Side-chain swaps in a minibinder for a TetR/AcrR family regulator

The surface this binder covers is a stretch of helices and connecting loops on a TetR/AcrR family transcriptional regulator from Pseudomonadota. The binder has 64 residues, arranged in two helices. All structures and outcomes here come from modelling, and none has been checked by experiment.

Target: MIQRPIRYHPFDLAALDSLSAFVIAEAMASKAQKSRTRLDPAERRRSILDHAAEMVGRDGVAAISMDSIAQAAGVSKSLVYNYFPNLEVLLSELLERELRMLRREQNEAAKGAETFEGLVRGITHAYIKYIDERGLIIDRLQAEPSLSAVHDPTEYGRDAAVDYLAEIIGKHLDLPPDIAQAGVDISFGLPASAGMYLLRDQSRHTMSWQQVEDITVKMIVGAILSLKDDYIRNQQSLPSE

Starting binder: MSFKELIALFQKFFKFMEKVDEFQEFIRDAKLGGMSPEEIEELEEQFEKAMKEFVKALREILNQ

Folding the sequences together gives this model.
Amino acid sequence: MIQRPIRYHPFDLAALDSLSAFVIAEAMASKAQKSRTRLDPAERRRSILDHAAEMVGRDGVAAISMDSIAQAAGVSKSLVYNYFPNLEVLLSELLERELRMLRREQNEAAKGAETFEGLVRGITHAYIKYIDERGLIIDRLQAEPSLSAVHDPTEYGRDAAVDYLAEIIGKHLDLPPDIAQAGVDISFGLPASAGMYLLRDQSRHTMSWQQVEDITVKMIVGAILSLKDDYIRNQQSLPSE
Amino acid sequence: MSFKELIALFQKFFKFMEKVDEFQEFIRDAKLGGMSPEEIEELEEQFEKAMKEFVKALREILNQ
Repeated sequence: MIQRPIRYHPFDLAALDSLSAFVIAEAMASKAQKSRTRLDPAERRRSILDHAAEMVGRDGVAAISMDSIAQAAGVSKSLVYNYFPNLEVLLSELLERELRMLRREQNEAAKGAETFEGLVRGITHAYIKYIDERGLIIDRLQAEPSLSAVHDPTEYGRDAAVDYLAEIIGKHLDLPPDIAQAGVDISFGLPASAGMYLLRDQSRHTMSWQQVEDITVKMIVGAILSLKDDYIRNQQSLPSE
Repeated sequence: MSFKELIALFQKFFKFMEKVDEFQEFIRDAKLGGMSPEEIEELEEQFEKAMKEFVKALREILNQ
């Protein structure tokens, strides 16, 4: 007997918006009433991170110190320490911010996707564009051994974002959850590699950014679809239980 | 659920994660501004409850 899939009724997506907006707005409104009108510490903290990002993108991580960041931001070293207890925490928070910025751009680029390839192209395009505009900030920070020890997966949200993307792709392509998770995790490392390829040999490239993007998208889509083909073939050879 | 509907749900999750980031920045600023640990803990408990409710609702839609 062929089992029918459960029919989806669109859940009230507006209810999801209302739920998250209500709780966050209530928490932030309560704070605004208690601490309004002061010089904005969040703006000062953000400015410090902005200068650090420019320095990492331009000069790499080795050139960065609390002193050089303070100098670039035009503030005292002690003021930087008010926001960040040490350089490792500052750079870890910078990495988290840059990754969230990248994910926001990837979501915008994929917003109207109606096909798997369209989704992959949006995600890939946003990453290559990020590297073109901001340089290797994320990649340089991720290469630091000291930051891997302070990186908090729950605060970064990698697990949640990758998990939901893998669930979407797995449902769309009828892949087992484990296969979808691994395939997404492995293959969606390719956009970063594409950006690094373009920057590493800019004066000698025979390919445009668009051509490299097209190759990258084709590699990701092809890899995932190949996993689907293998799964279907193996299912047909397994005994029913 | 169509692929387009699944993408829309994913977009709602990412918008929620942006609010998580805003809340975490708010808490950092509140600590710098001297808000009491008791008030901070209460706000964090309210936020955690809302986050669990949102993720639960998201999962229910995905699994229908």

Names such as R45 always mean target residues, while binder residues are given by position. Each variant is compared with the parent sequence, the best design up to that point.

Q: Position 49, in the second helix, makes no lasting contact with the target. What does K to R at position 49 do?

A: The variant performs about the same in silico, and the parent stays. The arginine finds no partner either, so keeping the charge at an unengaged site probably matters little.

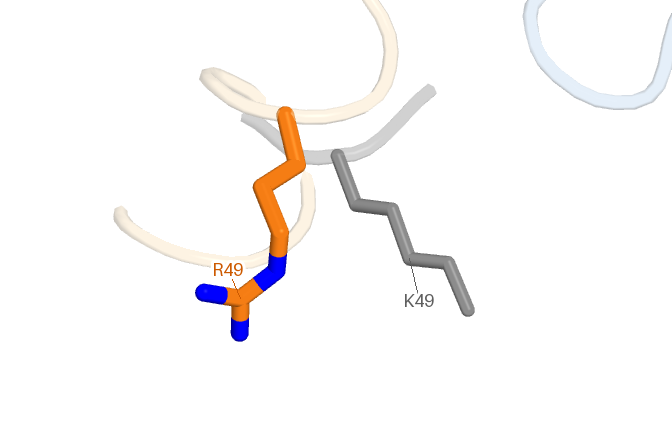
K to R at position 49, with no target residue near enough to draw; close-ups show old side chains in gray, new ones in orange and target residues in blue. Dashes in these pictures mark polar contacts in a single prediction; the description keeps to bonds found in a majority of the models.

Q: What about F to L at position 3 with A to I at position 50? The phenylalanine lies against E114, T115, F116, L119 and H172; the alanine is unengaged.

A: This variant outperforms the parent in silico and replaces it. The binder repositions, the leucine keeps only H172, and the isoleucine reaches V23 and I24. That new nonpolar contact may help, though the swaps cannot be separated.

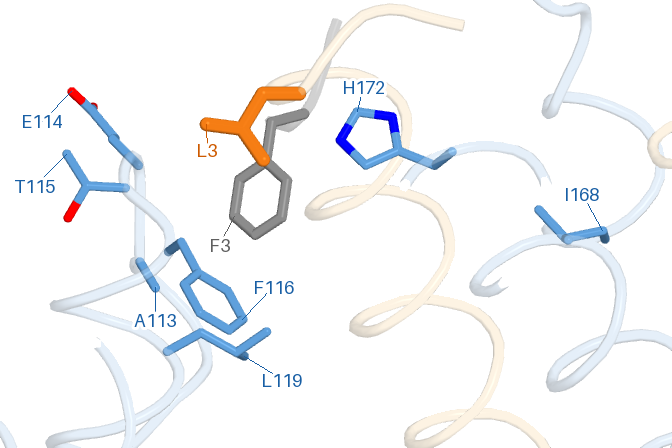
F to L at position 3, near F116, L119 and H172.

Q: The arginine at position 28 pairs with E93 but sits close to the positive R45 and R100. How does R to E at position 28 fare?

A: It is predicted to strengthen binding and is carried forward. The glutamate forms salt bridges with both target arginines, so turning repulsion into attraction is the likely reason.

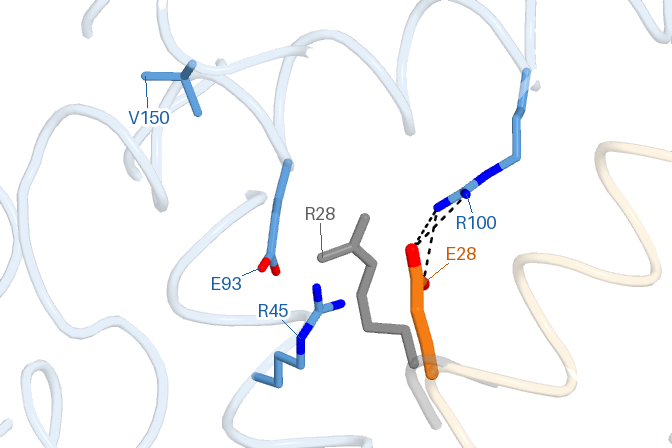
R to E at position 28, with R45, E93 and R100.

Q: Next come F to Y at position 26, which has no stable contact, and Q to A at position 64, which rests on H9. What happens?

A: The pair is predicted to be tolerated, without gain, and is not kept. The tyrosine hydrogen-bonds to the S30 backbone and touches K31, while position 64 adds P10 and a backbone hydrogen bond to K171. Extra contacts need not improve a design.

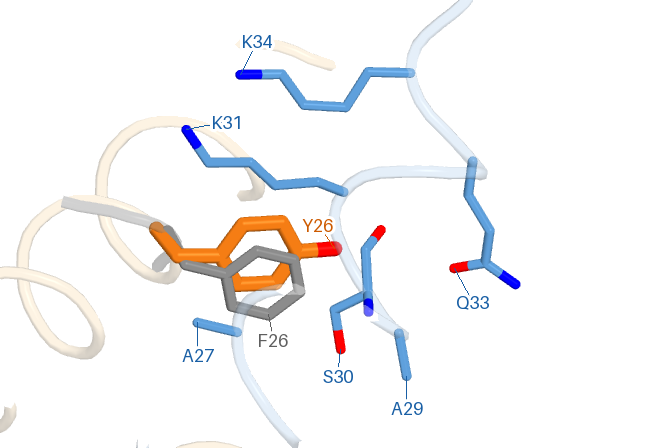
F to Y at position 26, beside S30 and K31.

Q: What follows from E to I at position 48 and L to M at position 62? The glutamate is unengaged; the leucine meets Y164, E167 and I168.

A: The variant is far less likely to bind, by the model, and is dropped. The isoleucine grazes P153, the methionine loses E167, and a hydrogen bond from position 24 to R158 disappears. These modest changes do not readily explain so large a fall.

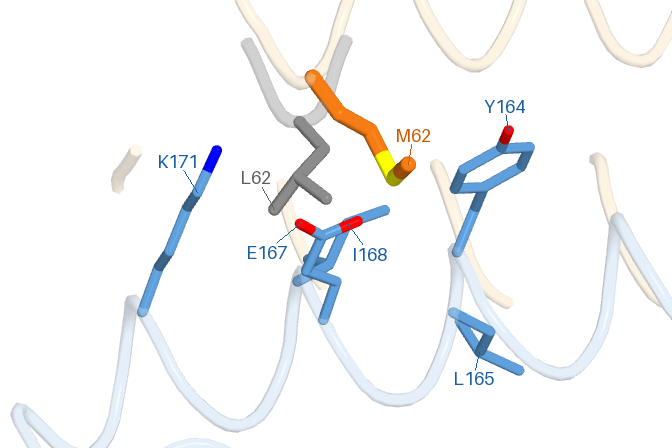
L to M at position 62, near Y164, E167 and I168.

Q: Position 19 lies against V23 and I24, and position 63 brushes K171. What do K to E at position 19 and N to R at position 63 bring?

A: Together they are predicted to be advantageous, giving a new parent. The glutamate hydrogen-bonds to S20, and position 23 gains I24 and M28, although position 28 loses its bridge to R45. The arginine still only brushes K171, so the gain may arise around position 19.

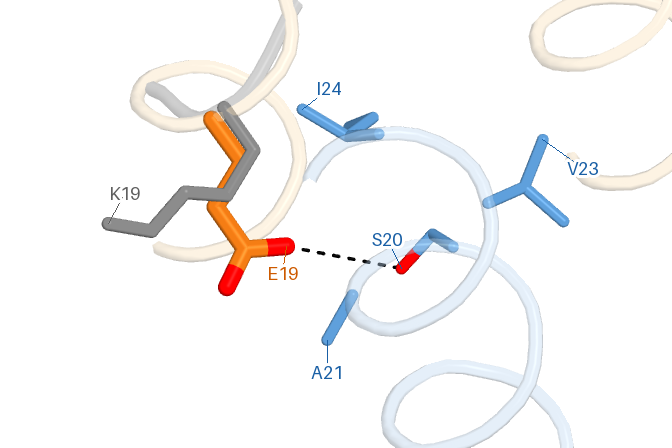
K to E at position 19, near S20, V23 and I24.

Q: Consider L to S at position 6, E to N at position 18, E to S at position 28 and R to S at position 63. The old residues respectively contact I169 and H172, hydrogen-bond to N107 near the negative E108, pair with R100, and graze K171. What results?

A: Predicted binding is essentially unchanged, so the parent remains. The binder settles differently, with position 6 hydrogen-bonding to H172 and position 4 pairing with E114. These gains, and relief of repulsion at position 18, may offset the lost R100 bridge.

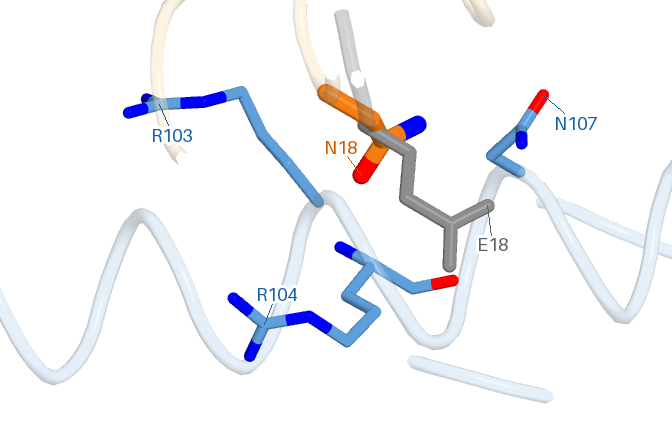
E to N at position 18, with R103, R104 and N107.

Q: What about M to Q at position 17, V to A at position 20, E to D at position 22 and F to Y at position 26? Position 17 touches R158, 20 skims I24 and R158, 22 is free, and 26 now meets M28, K31 and A32.

A: The model finds this variant more likely to bind, and all four swaps stay. The glutamine hydrogen-bonds to R158 and the aspartate pairs with R104, while the alanine skims R158 and the tyrosine keeps K31. Polar partners for two arginines plausibly help.

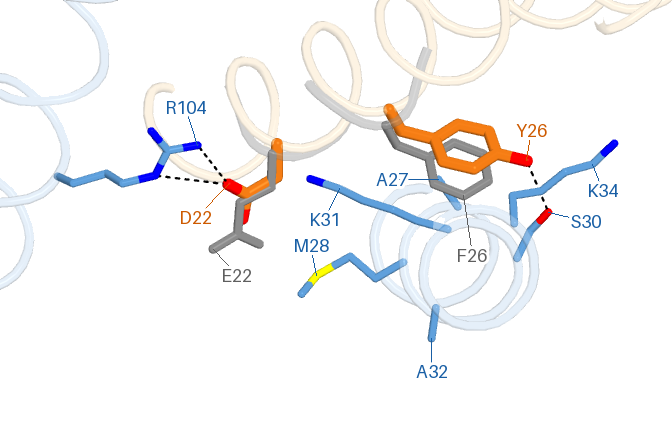
F to Y at position 26 and E to D at position 22, with K31 and R104 among their neighbours.

Q: The isoleucine at position 7 sits against T115 and F116. What does I to L at position 7 do?

A: It underperforms in silico and is set aside. The leucine trades F116 for E114, and position 62 loses I168. The differently branched side chain may fit this nonpolar spot less well.

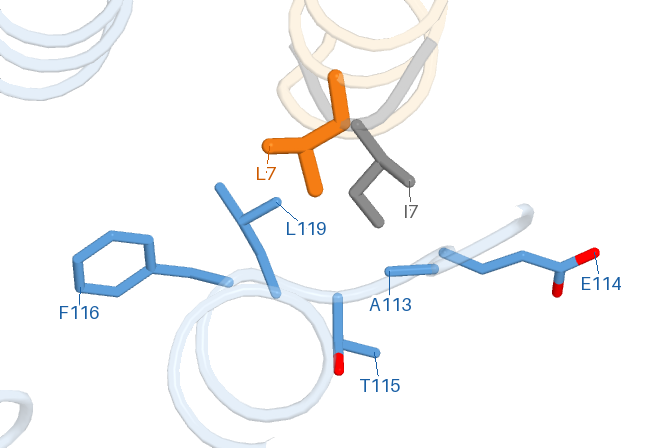
I to L at position 7, near E114, T115 and F116.

Q: What if I to L at position 7 joins V to H at position 55, A to T at position 57 and E to R at position 60? Position 7 starts as before, the valine contacts A161 and Y164, the alanine grazes L16, and the glutamate has no partner.

A: The combination is predicted to strengthen binding and becomes the parent. The histidine hydrogen-bonds to Y164 and the E155 backbone, the threonine meets D12 and L16, and the arginine pairs with D12. The leucine touches only T115 and was unfavourable alone, so the second-helix swaps probably supply the gain.

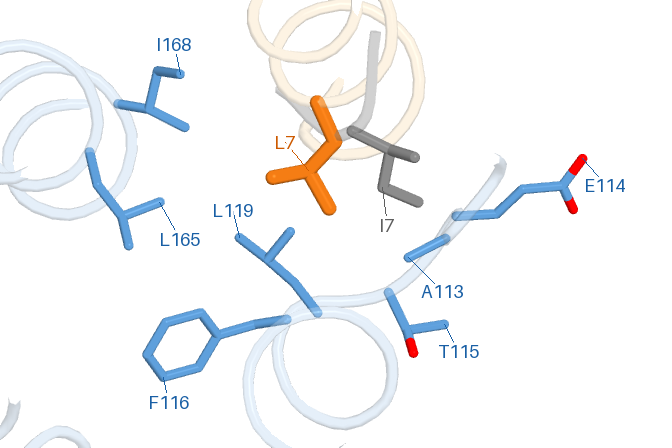
I to L at position 7, with T115, F116 and L119.

Q: Position 1 is unengaged, while position 28 bridges to R45 and R100, near the negative E96. How do M to E at position 1 and E to M at position 28 fare?

A: They are predicted to weaken binding and are discarded. The binder moves, position 1 stays free, and the methionine merely rests on R45. Losing both bridges probably costs something, and position 4 also loses its E114 bridge, whereas the earlier serine variant gained it.

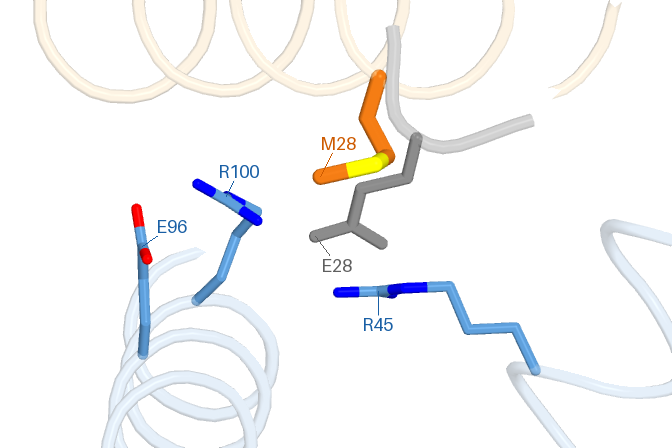
E to M at position 28, with R45, E96 and R100.

Q: Now take M to F at position 1, which is still free, and L to F at position 58, which touches L16 and Y164. What changes?

A: In silico the variant is level with the parent, which is retained. Position 1 reaches Y8 and position 58 keeps the same partners, suggesting room for a ring there but little reward.

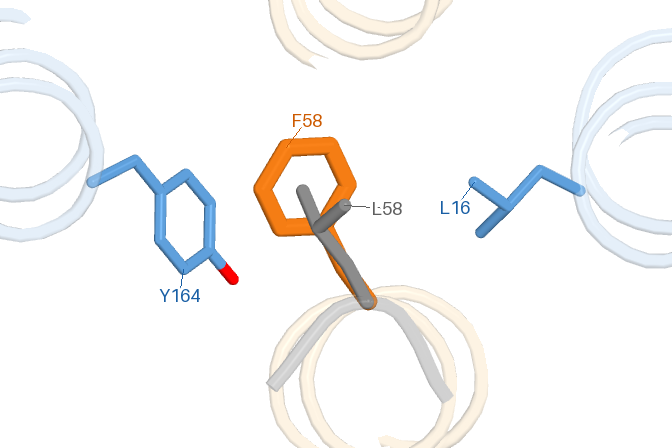
L to F at position 58, with L16 and Y164.

Q: What comes of F to L at position 14 and M to W at position 51? The phenylalanine contacts N107, A110 and L119; the methionine contacts E155 and Y156.

A: The variant outperforms its parent in silico and takes over. The leucine keeps only N107, while the tryptophan hydrogen-bonds to E155 and extends to A160 and Y164. Its broad ring may outweigh the lost contacts, though neither swap is tried alone.

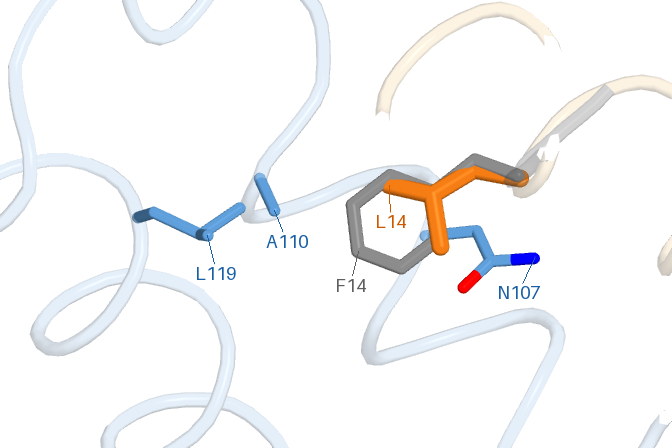
F to L at position 14, near N107, A110 and L119.

Q: Position 11 hydrogen-bonds to the backbones of A110 and G112, and position 16 lies on S20 and V23. What do Q to E at position 11 and F to R at position 16 do?

A: By the model, binding becomes less likely, and the parent stands. The arginine pairs with D17 but leaves V23, the glutamate loses the A110 bond, and positions 20 and 21 lose hydrogen bonds to Y156. One possible cause is that glutamate lacks glutamine's donor group for backbone carbonyls.

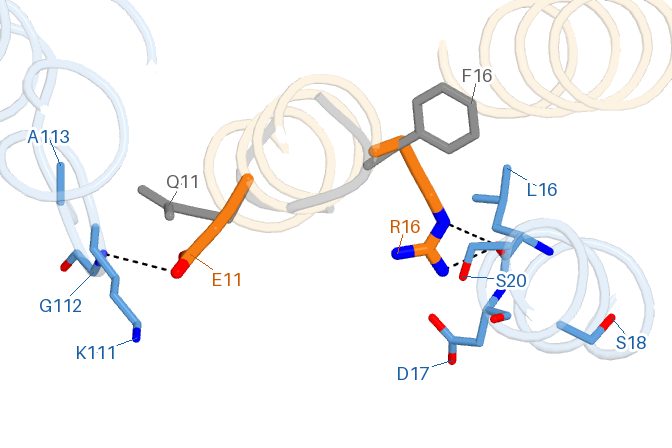
F to R at position 16 and Q to E at position 11, with D17, S20, K111 and G112.

Q: What about L to S at position 14, E to Q at position 19, A to D at position 30 and E to Y at position 39? The first two contact N107 and the S20/I24 patch respectively; the others graze K34 and Q33.

A: The set is predicted to be severely damaging and is dropped. The model cannot place the binder reliably, so no contacts are available to explain the fall.

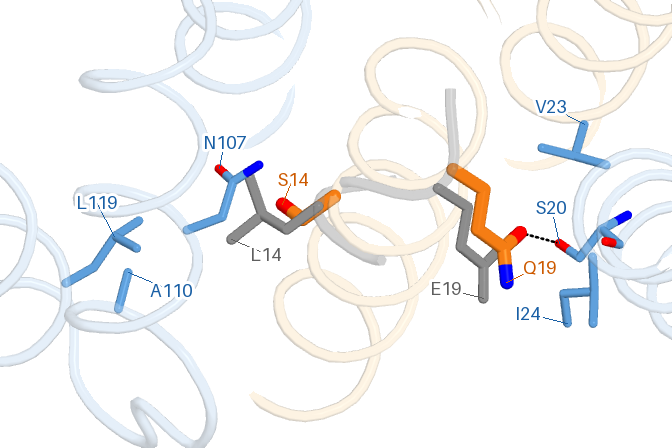
E to Q at position 19 and L to S at position 14, with S20, I24 and N107.

Q: Take K to R at position 4, F to Q at position 13, Y to M at position 26 and L to I at position 32. The lysine pairs with E114; the phenylalanine meets Y156, A160, A161 and Y164; the tyrosine meets S30 and K31; and the leucine meets P41, A42, R45 and Y83. What happens?

A: This variant underperforms by a wide margin in silico and is not kept. The E114 bridge survives, but position 13 retains only Y164, position 26 loses its S30 hydrogen bond, and position 32 loses Y83. Putting a polar group in place of a well-surrounded ring at position 13 is a plausible but unisolated cause.

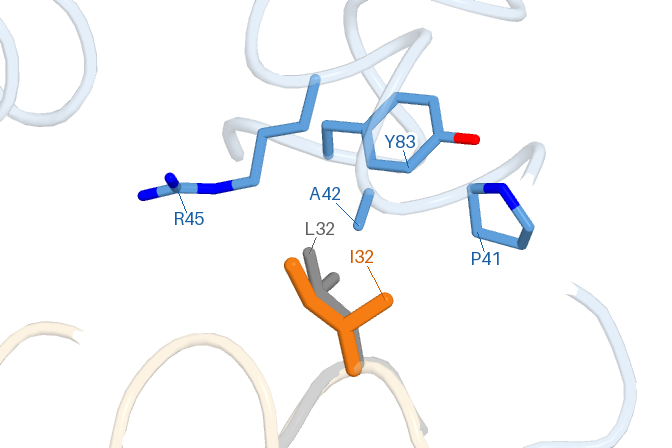
L to I at position 32, with P41, A42, R45 and Y83.

The best design overall is the variant that introduces L at position 14 and W at position 51. It far outperforms the starting binder in silico, with a confidently modelled interface.

Final binder: MSLKELLALFQKFLKFQEEADDFQEYIEDAKLGGMSPEEIEELEEQFEKIWKEFHKTLRRILRQ

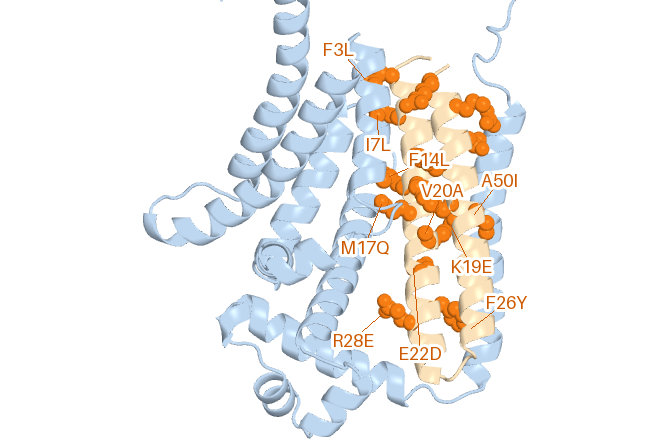
The final complex, with the target in pale blue, the binder in pale orange and side chains that differ from the start as orange spheres.

The predictions favor large aromatic side chains at positions 10, 13 and 51, covering the target from Y156 to I168, although position 10 is never varied. Nonpolar residues at positions 50, 54, 58 and 61 cover the helix bearing L16, L19 and V23, with leucines at positions 32 and 62 meeting Y83 and Y164 respectively.

Around these, the model favors matching charges: acids at positions 21, 22, 25 and 28 for R45, R100, R103 and R104, and bases at positions 4, 12 and 60 for E114, D17 and D12. Hydrogen-bonding side chains suit positions 11, 17, 19 and 55. The clearest things to avoid, each seen in a single swap, are arginine in place of glutamate at position 28 and leucine in place of isoleucine at position 7, even though the final design carries that leucine. Grouped swaps also suggest caution about replacing the rings at positions 13 and 16 with polar side chains.